# A minibinder on the surface of thioredoxin-like protein 4A

The binder covered a patch of mouse thioredoxin-like protein 4A formed by the amino-terminal segment, a loop bearing an aspartate and a tryptophan, and the helix that follows that loop.

Target sequence: MSYMLPHLHNGWQVDQAILSEEDRVVVIRFGHDWDPTCMKMDEVLYSIAEKVKNFAVIYLVDITEVPDFNKMYELYDPCTVMFFFRNKHIMIDLGTGNNNKINWAMEDKQEMVDIIETVYRGARKGRGLVVSPKDYSTKYRY

Starting sequence of the 65-residue minibinder: SEQALQEVVDHIVRIIRELRRRGRDSPEDVNRALQFGKRLVQIFLGPGNLEALRQFFARVERRLQ

Predicted complex (target, then binder):
Amino acid sequence: MSYMLPHLHNGWQVDQAILSEEDRVVVIRFGHDWDPTCMKMDEVLYSIAEKVKNFAVIYLVDITEVPDFNKMYELYDPCTVMFFFRNKHIMIDLGTGNNNKINWAMEDKQEMVDIIETVYRGARKGRGLVVSPKDYSTKYRY
Amino acid sequence: SEQALQEVVDHIVRIIRELRRRGRDSPEDVNRALQFGKRLVQIFLGPGNLEALRQFFARVERRLQ
């Protein structure tokens, strides 16, 4: 059992990770482990992984090693977090104008937990779009 | 646990080697990676585990010589 979050190393592994979970949100951080924005996000993701393990699983993806999704998900920011449930991309209204992803380092652990819980509860009800419990329109823009 | 400590050391050494390979290894960049590793040690082994922290920095330094 590893303490480190698992990495996915090719497009097939990403597809399989998204397909493999029947009852948990798949959380994927796209970026680079060495990137300063990713390090801030990863600190949060590492700190909450155990707390959310019953309803979420967290993966890291290097966007140079796995370029397969870069155009599709517009992975042009240093750090991107996306959510999937039962092989569907789940959108979240953060108030930023970009419902597809979190593209900044969300530094508050409880805010990230709350977002993942909101995605989980909405996606289980069949929703493809959930509303964030907190509005980020004044701090972070798409 | 020794497993957690070694995994964090391996991760941070890999990050710093990648920064060096990319020419992005200013003292500030390297320190940022070291502080990230310190925080991971605190997450996995507790914020008060001074021996684990001392070992983390010593092992990373040794691996990067």

All structures were predicted, and every verdict on binding was computed from them rather than measured.

The binder's first helix ran from target Met1, Ser2, Tyr3 and Met4 to the loop containing target Asp33 and Trp34. Its second helix lay along target Pro36, Met39, Asp42, Glu43, Tyr46 and Ser47. Each design was made by mutating the best binder so far, called the reference, and was compared with it. Mutations were carried forward only when a design became the new reference.

## The middle of the interface and the tryptophan loop

The first design combined Ile15→Val in the first helix with Phe36→Arg in the second, and the calculation strongly disfavored it. Ile15 had rested against target Asp33 and Trp34, while Phe36 had spanned target Met39, Asp42, Glu43 and Tyr46. The mutant could not be placed reliably on the target. Shortening one nonpolar side chain and charging another probably undermined the central packing, although their effects could not be separated.

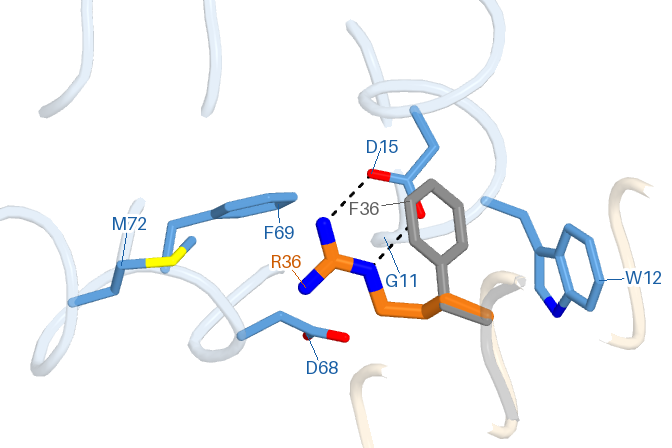
Phe36→Arg with the old binder overlaid on the new pose, showing the old side chain in gray, the new one in orange, and target Gly11, Trp12, Asp15, Asp68, Phe69 and Met72 in blue. Only one of the repeated predictions is pictured each time, with dashes for its possible hydrogen bonds; the discussion ignores those that don't recur across predictions.

Arg24→Leu, in the loop after the first helix, was neither favored nor disfavored. Both side chains lay against target Trp34, which suggested that this contact did not need a positive charge.

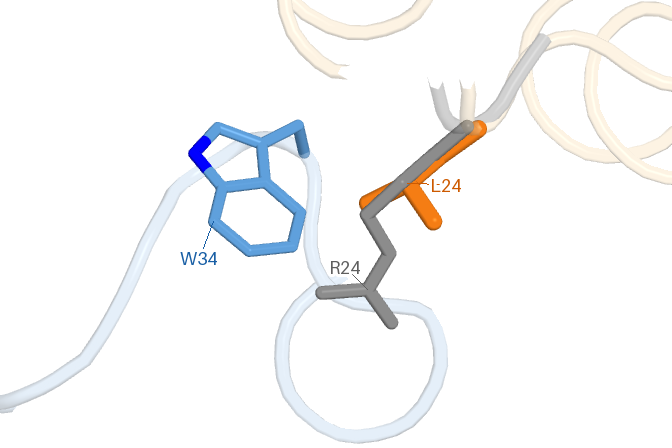
Arg24→Leu beside target Trp34.

Glu18→Tyr, in the first helix, was disfavored. Tyrosine touched target Trp34 as glutamate had, but binder Leu19 and Arg22 lost their hold on that ring, and contact with target Met39 passed from binder Ala33 to Ile15 and Arg32. The bulkier residue may have met the tryptophan at its neighbors' expense.

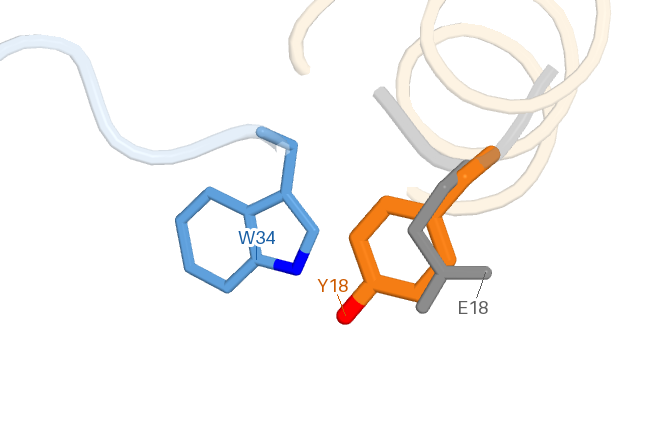
Glu18→Tyr beside target Trp34.

## Around the target's aromatic side chains

Phe44→Leu, at the end of the second helix, left the calculation about where it had been. Phenylalanine had reached target Tyr3, Met4 and Tyr46, whereas leucine reached only Tyr3, and binder Phe36 also parted from target Tyr46. The full reach of the ring was apparently dispensable.

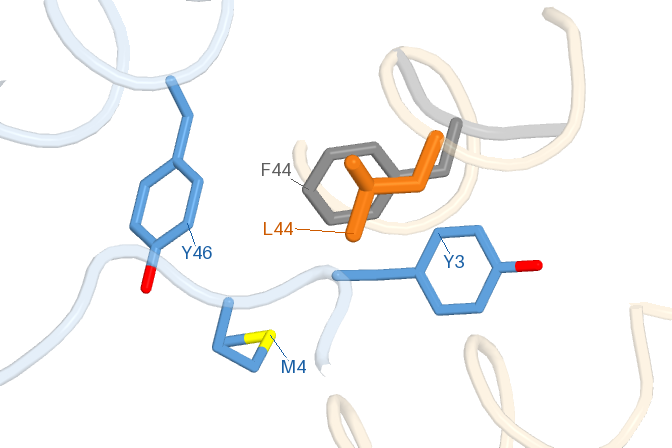
Phe44→Leu among target Tyr3, Met4 and Tyr46.

Pairing Arg14→Asn in the first helix with Leu40→Ile in the second made no appreciable difference. Asparagine gave up the salt bridge to target Asp33, while isoleucine preserved the packing against target Tyr46. Binder Ser1 lost its hydrogen bond to target Tyr3, and binder Arg32 replaced Ala33 against target Met39. The salt bridge seemed to contribute little, unless the second mutation offset its loss.

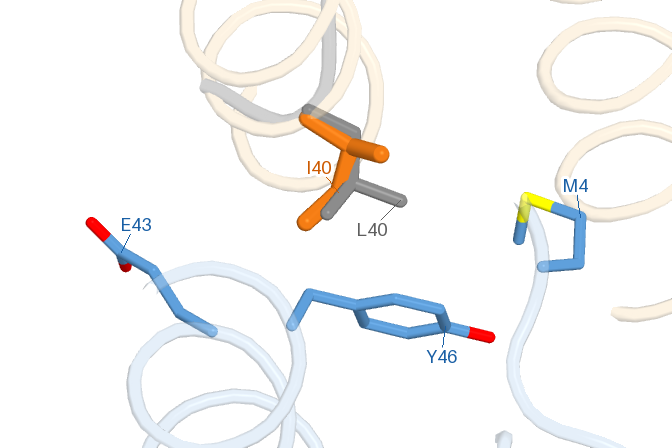
Leu40→Ile with target Met4, Glu43 and Tyr46.

The loop mutation Arg24→Val was slightly favored, and this design became the reference. Unlike arginine, valine made no lasting contact with target Trp34 or any other target residue. The contacts did not explain the small gain, which might have arisen from the shape of the binder's own loop.

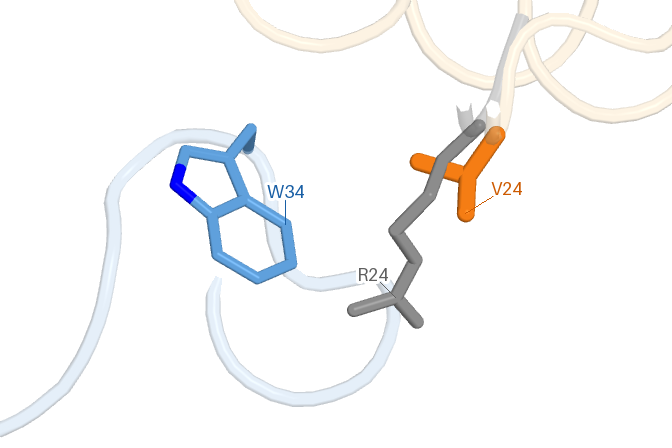
Arg24→Val with target Trp34.

Val8→Ile, in the first helix, was disfavored by the calculation. Either residue only grazed target Met4. Binder Glu7 gained a hydrogen bond to the backbone of that methionine, and binder Arg14 paired with target Asp33, but binder Ile43 and Phe44 lost contact with target Tyr46 and Met4, respectively. The extra methylene group may have nudged the second helix out of position.

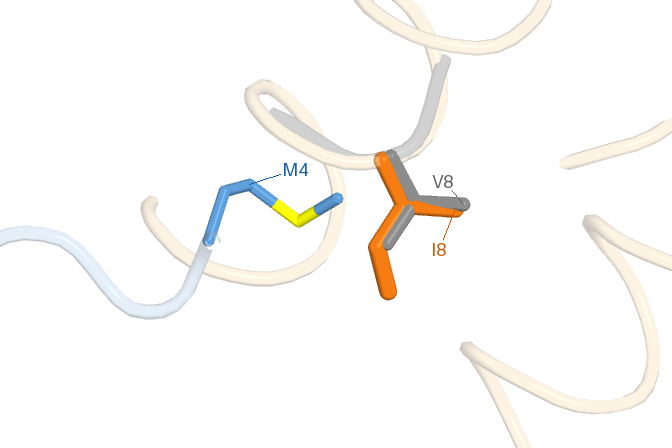
Val8→Ile near target Met4.

With Phe44→Lys, the calculation showed no clear preference. A hydrogen bond to the backbone of target Tyr3 replaced the ring's packing against target Tyr3, Met4 and Tyr46, and binder Ser1 lost its own bond to Tyr3. Together with the leucine result, this marked binder position 44 as tolerant of quite different chemistry.

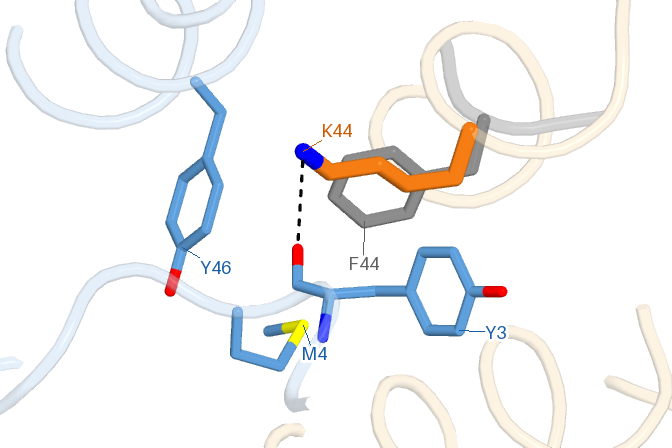
Phe44→Lys among target Tyr3, Met4 and Tyr46.

Leu19→Ser, late in the first helix, was strongly disfavored. Leucine had packed against target Trp34, which the small polar serine scarcely reached. Binder Glu7 also lost its packing against target Met4, as did binder Ile43 against target Tyr46. New contacts, including the salt bridge from binder Arg14 to target Asp33, did not compensate. The broad indole ring of Trp34 probably needed a substantial nonpolar partner here.

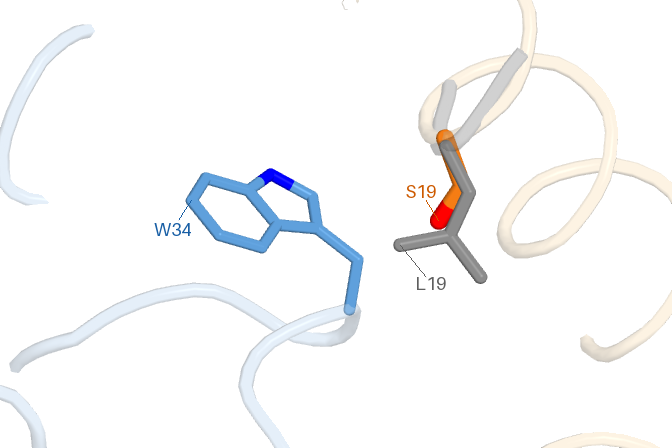
Leu19→Ser beside target Trp34.

## The target's amino-terminal segment

Gln3→Glu and Ala4→Val, made together at the start of the first helix, were disfavored. Glutamine had formed a hydrogen bond to the backbone of target Met1 and leaned on target Tyr3, but glutamate, which lacks the amide donor, merely brushed Met1. Valine still touched Tyr3, while contacts made by binder Ser1, Ile43 and Phe44 were lost. Either the new charge or the added bulk could have been responsible.

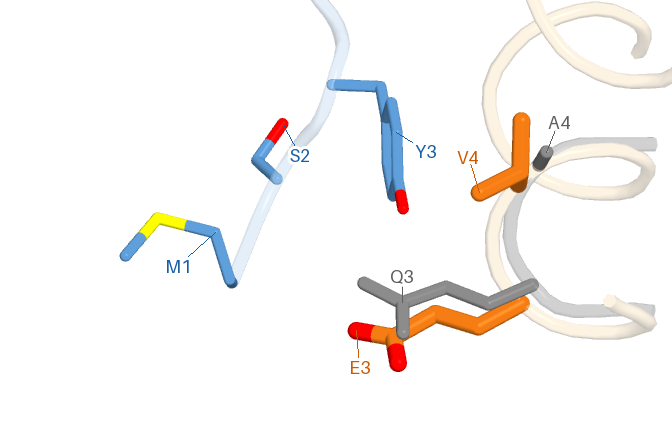
Gln3→Glu and Ala4→Val with target Met1, Ser2 and Tyr3.

One helical turn along, Glu7→Asn was heavily disfavored. Glutamate had made hydrogen bonds to target Ser2 and the backbone of Tyr3 while packing against Ser2 and Met4. With asparagine, the prediction gave no trustworthy arrangement of the complex. The shorter, neutral side chain presumably could not hold this segment as the carboxylate had.

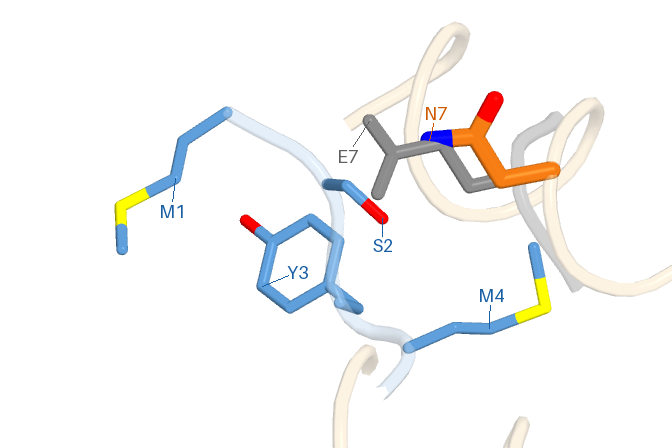
Glu7→Asn with target Met1, Ser2, Tyr3 and Met4.

Ala4→Leu was disfavored by a wide margin. Leucine kept the contact with target Tyr3, but binder Ser1 and Gln3 both lost theirs, and Gln3 also lost its hydrogen bond to target Met1. Elsewhere, binder Arg39 came close to the like-charged target Lys109. Alanine's small size probably allowed its neighbors to close around the target's terminus.

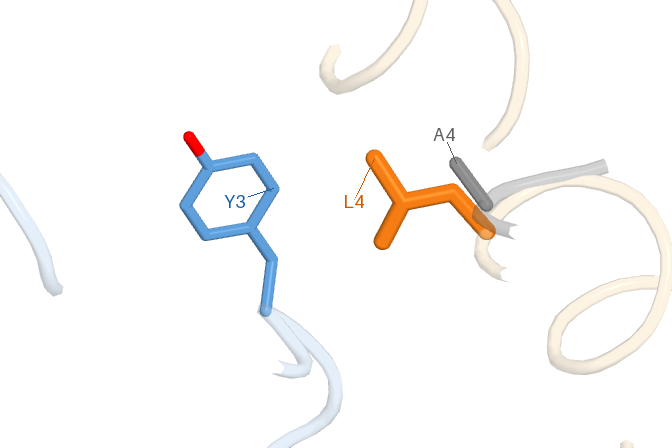
Ala4→Leu beside target Tyr3.

## The binder's third helix and first connecting loop

Glu61→Arg, in the third helix, was favored by the calculation and joined Val24 in the reference. Neither side chain had a persistent contact with the target, so the contacts offered no explanation. Reversing the charge might have altered interactions within the binder or longer-range electrostatics.

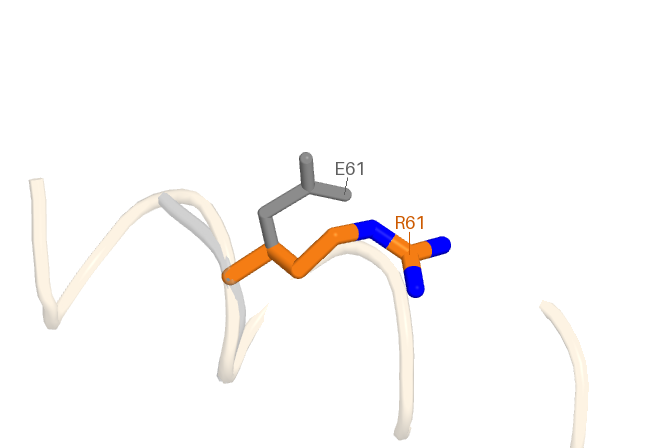
Glu61→Arg, with no target residue near enough to be drawn.

In the loop, Val24→Leu was disfavored. Leucine restored a contact with target Trp34, while binder Ile43 lost its contact with target Tyr46. Valine had now been preferred to both arginine and leucine, which suggested that reaching the tryptophan from this position brought no net benefit.

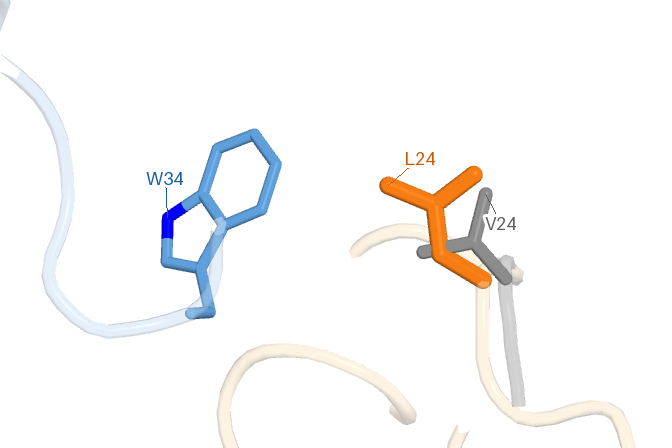
Val24→Leu beside target Trp34.

## The target-facing side of the first helix

His11→Tyr was favored and became part of the reference. Tyrosine retained histidine's packing against target Met4 and Asp33, extended to target His7, and formed a hydrogen bond to Asp33. Binder Arg32 also took over from Ala33 against target Met39. The longer ring and its hydroxyl group plausibly suited this partly polar site.

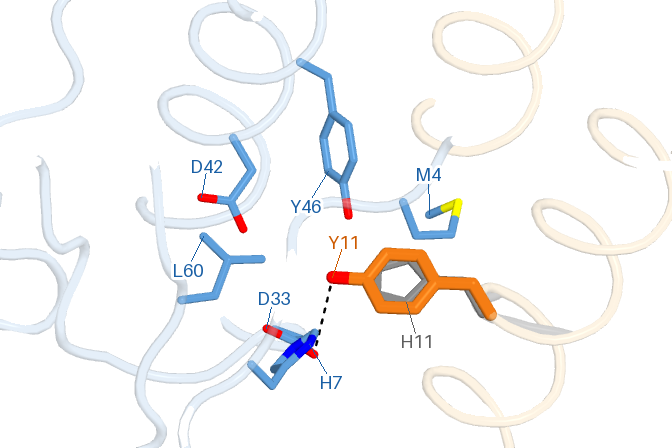
His11→Tyr with target residues including Met4, His7 and Asp33.

Glu7→Trp drew a strongly unfavorable verdict. Where glutamate had bonded to target Ser2 and the Tyr3 backbone, the mutant yielded no dependable docking. Since both a smaller amide and a large aromatic ring had fared poorly, the site appeared to need glutamate's particular reach and hydrogen-bond acceptors.

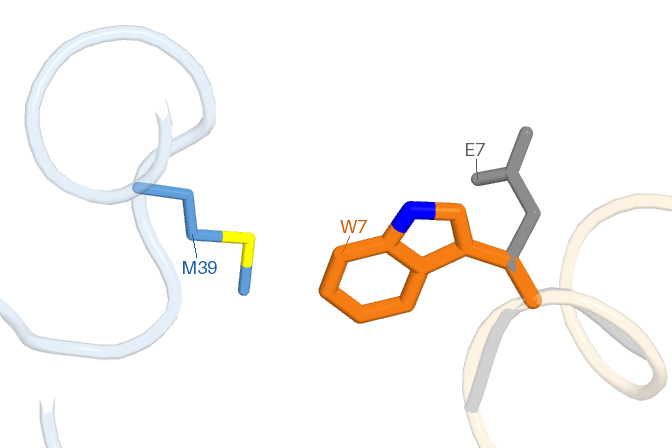
Glu7→Trp with target Met39, the old binder overlaid on the new pose.

Ile15→Arg was sharply disfavored. Isoleucine had fitted against target Asp33 and Trp34, and with arginine the binder's position became uncertain. Despite the nearby aspartate, a long charged side chain was probably a poor substitute for compact nonpolar packing.

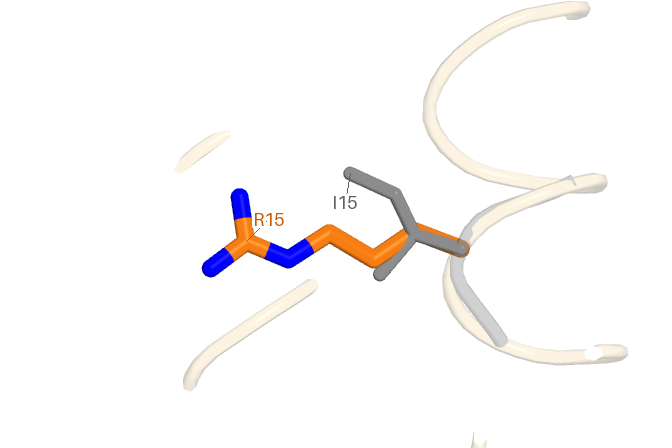
Ile15→Arg with the old binder overlaid on the new pose and no target residue near enough to be drawn.

Tyr11→Asn was disfavored by the calculation. Asparagine touched only target Met4, giving up His7 and both the packing and the hydrogen bond at Asp33. Added contacts from binder Glu7 to target Tyr3 and from binder Phe44 to target Met4 did not make up the difference. Asparagine seemed too short to bridge the site.

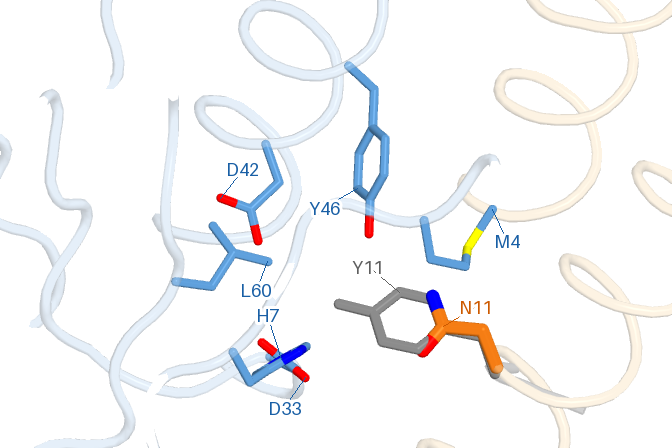
Tyr11→Asn with target residues including Met4, His7 and Asp33.

Tyr11→His, combined with Leu53→Glu in the third helix, was favored and gave the new reference. Histidine packed against target Met4 and Asp33 without tyrosine's hydrogen bond or its His7 contact, and binder Phe44 regained target Met4. Binder position 53 made no steady contact with the target before or after. This design differed only by Leu53→Glu from the earlier His11 reference, which the tyrosine design had surpassed, so the gain pointed to Glu53 rather than the return of histidine. The contacts did not reveal why.

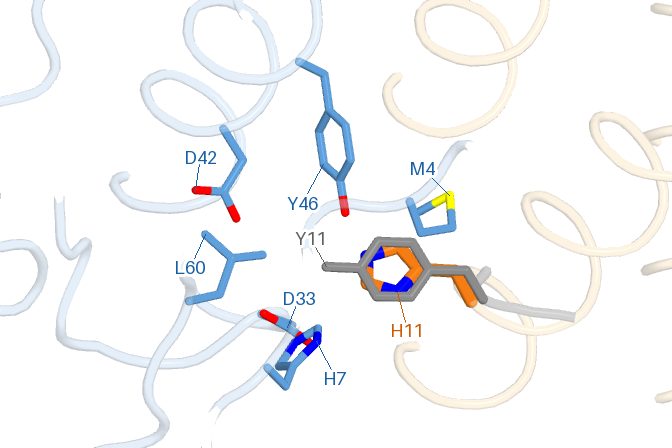
Tyr11→His with target residues including Met4, His7 and Asp33.

## The interface as a whole

That last design was the best overall. It carried Arg24→Val, Leu53→Glu and Glu61→Arg, had a confidently predicted interface, and was strongly favored over the starting binder.

Final sequence: SEQALQEVVDHIVRIIRELRRRGVDSPEDVNRALQFGKRLVQIFLGPGNLEAERQFFARVRRRLQ

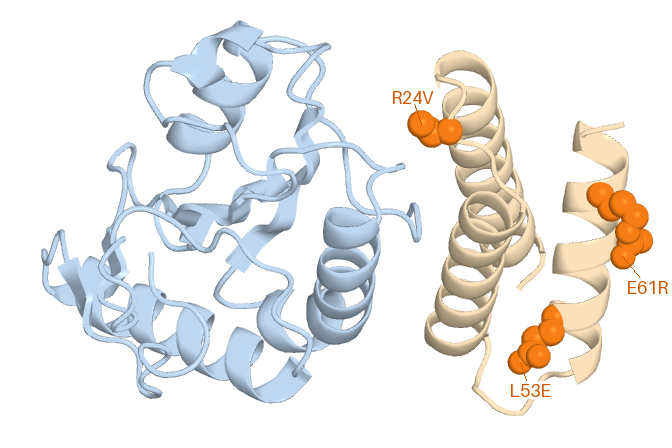
The final complex, with the target in pale blue, the binder in pale orange, and the side chains that differ from the start as orange spheres.

None of the retained mutations touched the target steadily, so the gain in predicted binding came with the original interface largely preserved. The predictions favored valine at binder position 24, glutamate at 53 and arginine at 61. They tolerated leucine or lysine at 44 and did not require the salt bridge from binder Arg14.

At the target's amino terminus, the predictions favored a binder with glutamate at position 7 for hydrogen bonding and a small alanine at 4, alongside Gln3. Between target Met4 and Asp33, they favored a ring at binder position 11, with tyrosine ahead of histidine when that was the only difference. Against target Trp34, they favored the nonpolar binder residues Ile15 and Leu19. The target's helix remained covered by binder Phe36, Leu40 and Ile43, with binder Arg39 paired to target Glu43, although none of these was tested alone.

The changes to avoid, according to the predictions, were added bulk at binder positions 4, 8 and 18, replacement of Glu7, a short amide at 11, and charged or small polar side chains in place of Ile15 and Leu19.